The starting design is a nanobody modelled against a putative cyclic nucleotide-binding protein from Actinoplanes, with its three CDR loops spread over a helix and neighboring strands. All structures and outcomes here are computed, and none has been checked by experiment.

Target sequence: MFTTVEMLAQQPFLAGLTEHQLDLLAPLTSRSMFHAGNRILRESAPADQFWLITEGSVFLDSEVPAYTNVVLETLRGPAVLGCSWLFPPYRWQFGAVAVDTTHTLTFNGPLVRALFQTDPALGYELTTRFLHVMSNRLQAARHRLADFQRASGHRTQL

Starting nanobody: DVQLVESGGGLVQAGGSLRLSCAASGFTFSYYDMYWGRQAPGKGREWVSGIAYEPGSTAYASSVKGRFTISRDNAKNTLYLQMNNLKPEDTALYYCARLDPSSFPGDVNDLDHWGQGTQVTVSS

Numbering is sequential along each chain, not by an antibody scheme. In CDR1, T28, Y31 and Y32 lie along the target helix from Q139 to D147, while D33 forms a salt bridge with target R76. CDR2 reaches both the helix and the strand carrying R76. CDR3 lies mostly on the strands, where its P101 pairs backbone to backbone with target T74.

## Mutant 1: S57→T

Binder S57, in CDR2, hydrogen-bonds to the backbone of target R76 and G77. Threonine is strongly disfavored by the calculation, and the mutant cannot be placed reliably. Its extra methyl group may crowd a close approach to the target backbone.

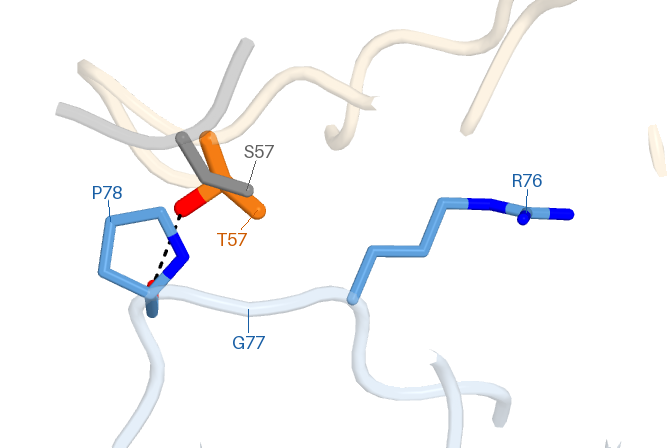
S57→T beside target R76, G77 and P78, with the old side chain gray, the new one orange and target residues blue. The close-ups each come from a single predicted structure, whose polar contacts are dashed; some don't hold up in repeat predictions, and the text doesn't count them.

## Mutant 2: F104→P

F104, in CDR3, rests against target V99 and D100. With proline, predicted affinity is higher, and this mutant becomes the running best. P104 meets target F59 instead, while binder P105 loses contact with target R76. The compact ring may suit the aromatic F59, or stiffen the loop usefully.

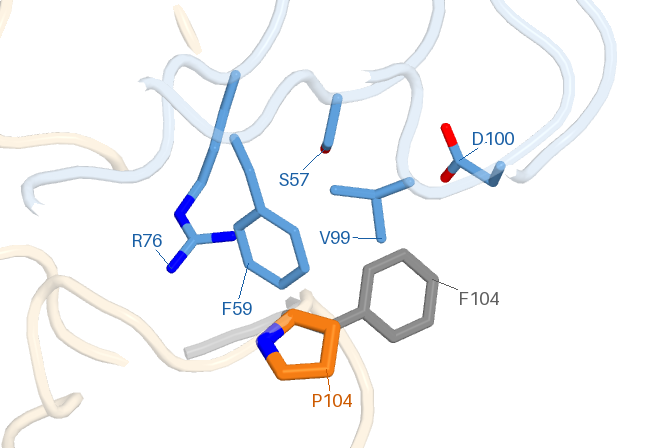
F104→P with target F59, V99 and D100.

## Mutant 3: E54→D

E54, in CDR2, lies against target R137 and forms a salt bridge with it. Predicted affinity is much lower with aspartate, and no dependable binding mode emerges. Since the charge is retained, shorter reach is the likely cause.

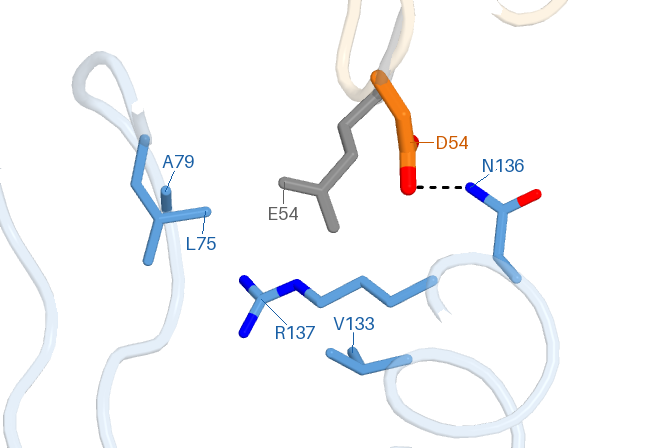
E54→D near target V133, N136 and R137.

## Mutant 4: Y31→F

Binder Y31 covers target Q139, A140 and H143, and its backbone hydrogen-bonds to target R144. The calculation disfavors phenylalanine. All those contacts persist, so they do not explain the apparent value of the hydroxyl.

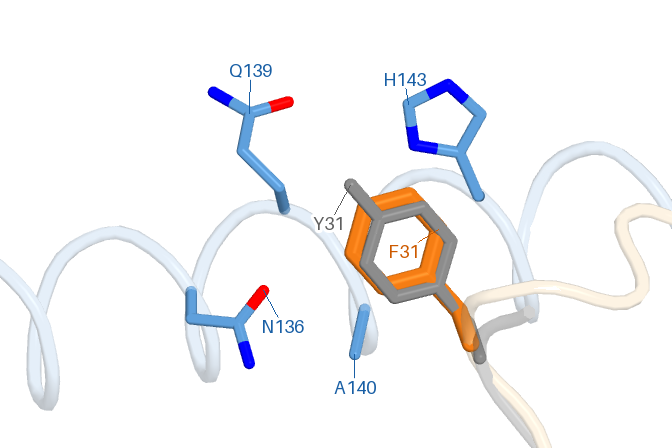
Y31→F with target Q139, A140 and H143.

## Mutant 5: Y53→W

Y53, in CDR2, touches target E73 and A140 and hydrogen-bonds to E73. Tryptophan lowers predicted affinity. It contacts target N136, R137 and A140 but leaves E73. Binder E54 also loses its packing against target R137, and binder S57 its bond to target R76, suggesting that the larger ring unsettles the loop.

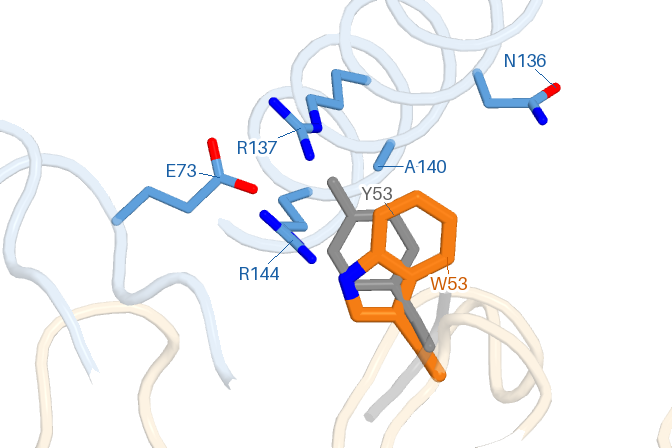
Y53→W among target E73, N136, R137 and A140.

## Mutant 6: Y31→E

This replacement puts glutamate where the Y31 ring meets target Q139, A140 and H143. It is heavily disfavored by the calculation, and the binder's placement becomes uncertain. A flexible, charged side chain probably covers this helical surface poorly.

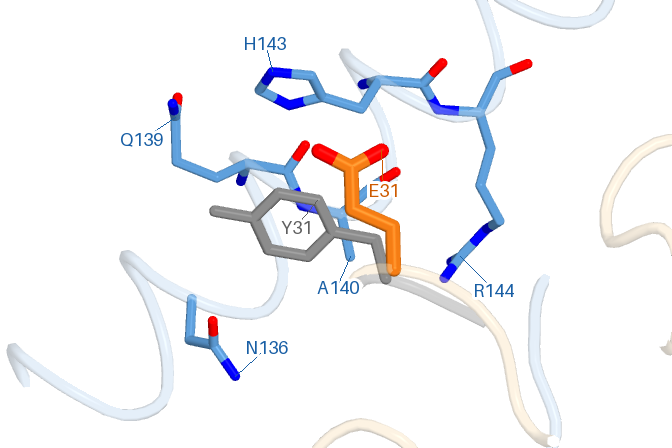
Y31→E, overlaid on the running best's pose, with target Q139, A140 and H143.

## Mutant 7: Y53→D

Aspartate replaces the tyrosine that spans target E73 and A140. Predicted affinity falls sharply, and the model settles on no trustworthy complex. Aspartate is probably too short to bridge the two, and its charge may repel E73.

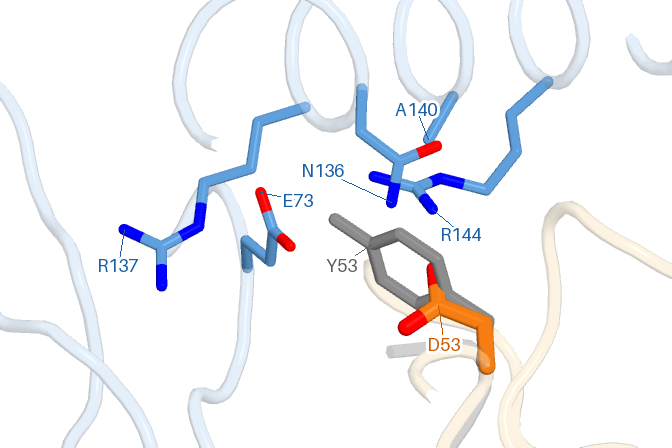
Y53→D, overlaid on the running best's pose, with target E73 and A140.

## Mutant 8: T28→S

T28, in CDR1, touches target H143 and hydrogen-bonds to target D147 through both backbone and side chain. Serine is favored by the calculation and joins F104→P in the running best. It keeps these contacts, and binder P105 regains target R76. Shedding the methyl may ease the fit, though the local contacts show no clear cause.

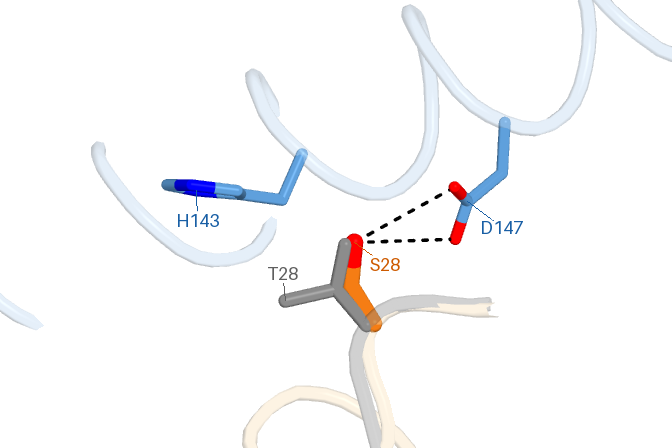
T28→S beside target H143 and D147.

## Mutant 9: Y32→H

Binder Y32 sits against target R144 and D147 and hydrogen-bonds to the latter. Histidine gives a far lower predicted affinity, with no reliable docking arrangement. The smaller ring may be unable to reach D147 while still covering R144.

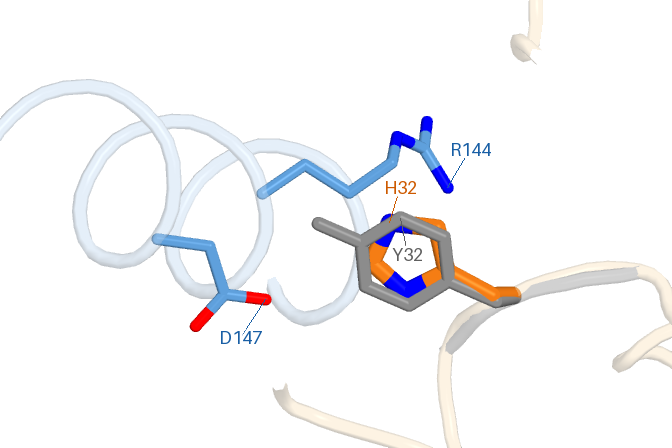
Y32→H with target R144 and D147.

## Mutant 10: F27→I

F27, in CDR1, only grazes target D147. The calculation strongly disfavors isoleucine, which makes no consistent target contact. So marginal a contact hardly explains the loss, and the phenyl ring may instead support the shape of CDR1 from within.

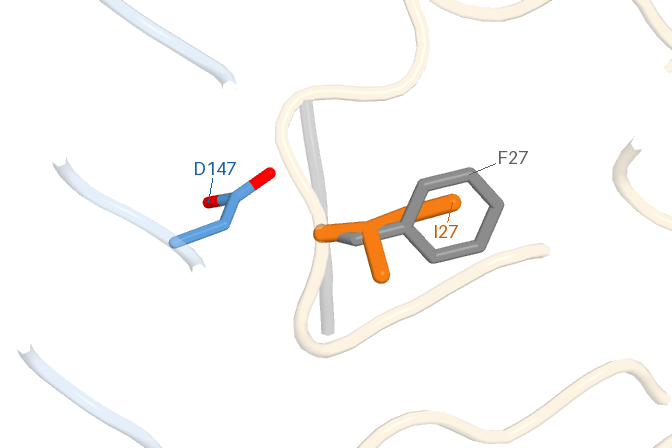
F27→I near target D147.

## Mutant 11: L99→N

Binder L99, in CDR3, makes faint contact with target R76. Predicted affinity is lower with asparagine. The new residue has no lasting contact with the target, and binder Y32 stops packing against target D147. Leucine's nonpolar bulk may help position neighboring CDR1.

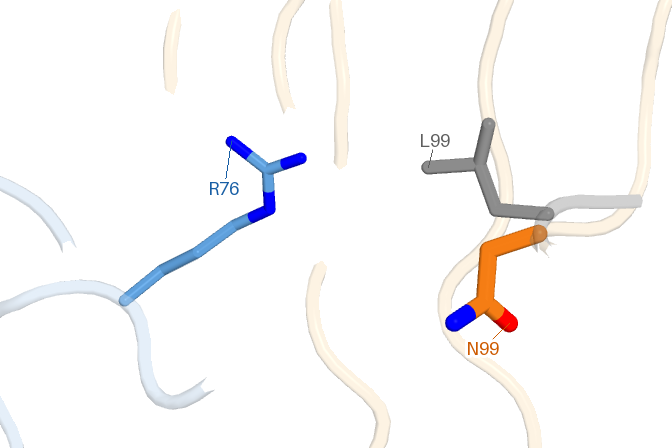
L99→N near target R76.

## Mutant 12: S102→Y

S102, in CDR3, contacts target V71. Tyrosine leaves predicted affinity essentially unchanged and is not carried forward. It reaches target L72 as well as V71, and binder L99 now lies against target R76, but binder Y32 loses its packing with target D147. These gains and losses may cancel.

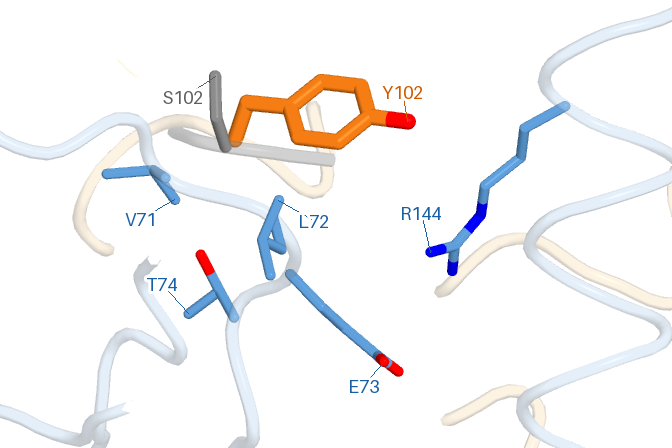
S102→Y alongside target V71, L72, E73 and T74.

## Mutant 13: Y31→L

Leucine takes the place of the aromatic ring lying over target Q139, A140 and H143. Predicted affinity is much lower, and the mutant's position on the target is unresolved. Hydrophobicity alone seems insufficient, perhaps because a branched side chain cannot mimic a flat ring.

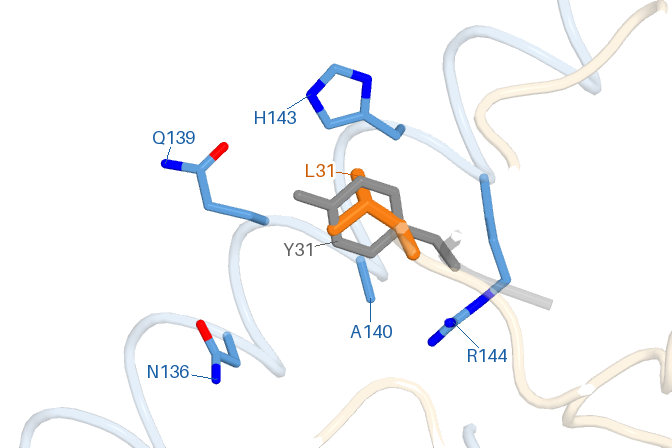
Y31→L with target Q139, A140, H143 and R144.

## Mutant 14: S28→K

Binder S28 touches target H143, and both its hydroxyl and its backbone bond to target D147. Lysine is disfavored by the calculation. The H143 contact and backbone bond survive, but the side-chain bond disappears, and binder P105 loses target R76. No salt bridge compensates, suggesting that a short hydroxyl suits D147 better here than a long cationic chain.

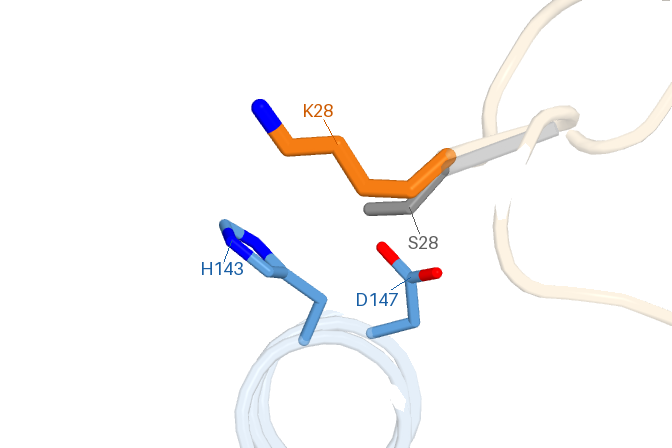
S28→K beside target H143 and D147.

## Mutant 15: S57→P

Proline replaces the binder serine that bonds to the backbone of target R76 and G77. Predicted affinity drops. P57 rests against target P78 but makes neither hydrogen bond, and the new packing apparently does not repay that loss.

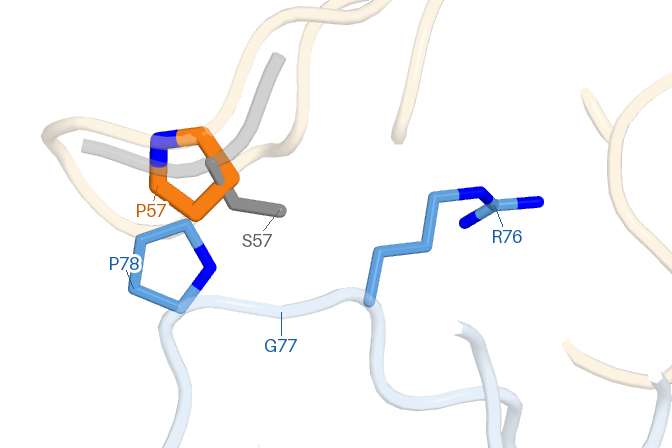
S57→P with target R76, G77 and P78.

## Mutant 16: Y31→Q

Binder Y31, which contacts target Q139, A140 and H143, becomes glutamine. The calculation disfavors this by a wide margin and yields no convincing complex. Since a neutral amide fares as poorly as glutamate, the missing ring probably matters more than charge.

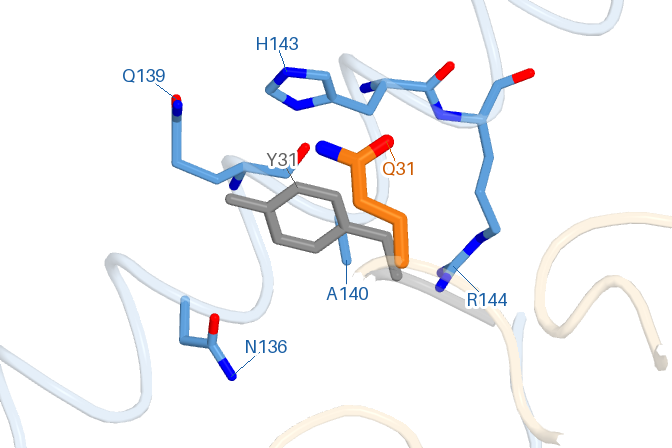
Y31→Q, overlaid on the running best's pose, with target Q139, A140 and H143.

## Mutant 17: E54→D

The glutamate paired with target R137 is shortened again, now in a binder carrying T28→S. Predicted affinity is lower. D54 holds no stable target contact, although the backbone of binder G26 gains a hydrogen bond to target R150. Both aspartate mutants suggest that the salt bridge needs glutamate's length.

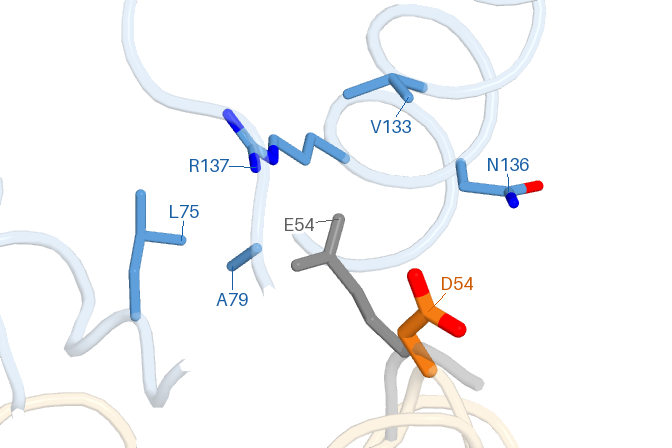
E54→D with target L75, A79, V133 and R137.

## Mutant 18: P105→W

P105, in CDR3, lies against the target's S57, T74 and R76. Tryptophan is favored by the calculation and enters the running best. W105 packs against R76 alone, and the backbone hydrogen bond of binder S103 shifts from target T74 to R76. The broad indole ring plausibly suits arginine, perhaps through a cation–π interaction.

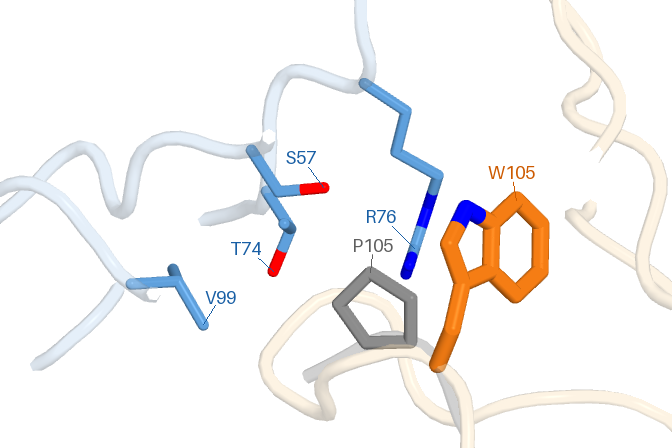
P105→W with target S57, T74, R76 and V99.

## The overall best and what the predictions favor

The best design is T28→S + F104→P + P105→W. Its predicted affinity is far higher than that of the start, and its interface is modelled with confidence.

Final nanobody: DVQLVESGGGLVQAGGSLRLSCAASGFSFSYYDMYWGRQAPGKGREWVSGIAYEPGSTAYASSVKGRFTISRDNAKNTLYLQMNNLKPEDTALYYCARLDPSSPWGDVNDLDHWGQGTQVTVSS

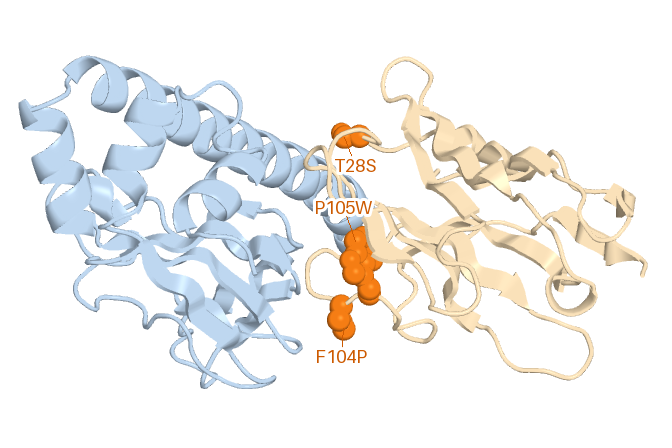
The final complex, with the target pale blue, the binder pale orange and the side chains of T28→S + F104→P + P105→W as orange spheres.

Along the target helix, the predictions favor tyrosine at binder position 31 to cover Q139, A140 and H143, and serine at 28 and tyrosine at 32 to engage D147. In CDR2 they favor tyrosine at 53 against target A140, and glutamate at 54, long enough to reach target R137.

On the strands, the modelled interface centers on target R76. Binder D33 pairs with its charge, A52 and W105 lie against it, S57 bonds to its backbone, and S103 offers it a backbone hydrogen bond. Nearby, binder P101 pairs with target T74, and proline is preferred to phenylalanine at 104, beside target F59. Binder D33, A52, P101 and S103 are never varied, so their roles rest on modelled contacts alone.

The predictions disfavor removing or resizing the interface tyrosines, shortening binder E54, threonine or proline at 57, and lysine at 28. They also favor keeping binder F27 and L99, which scarcely meet the target but may hold the loops in shape.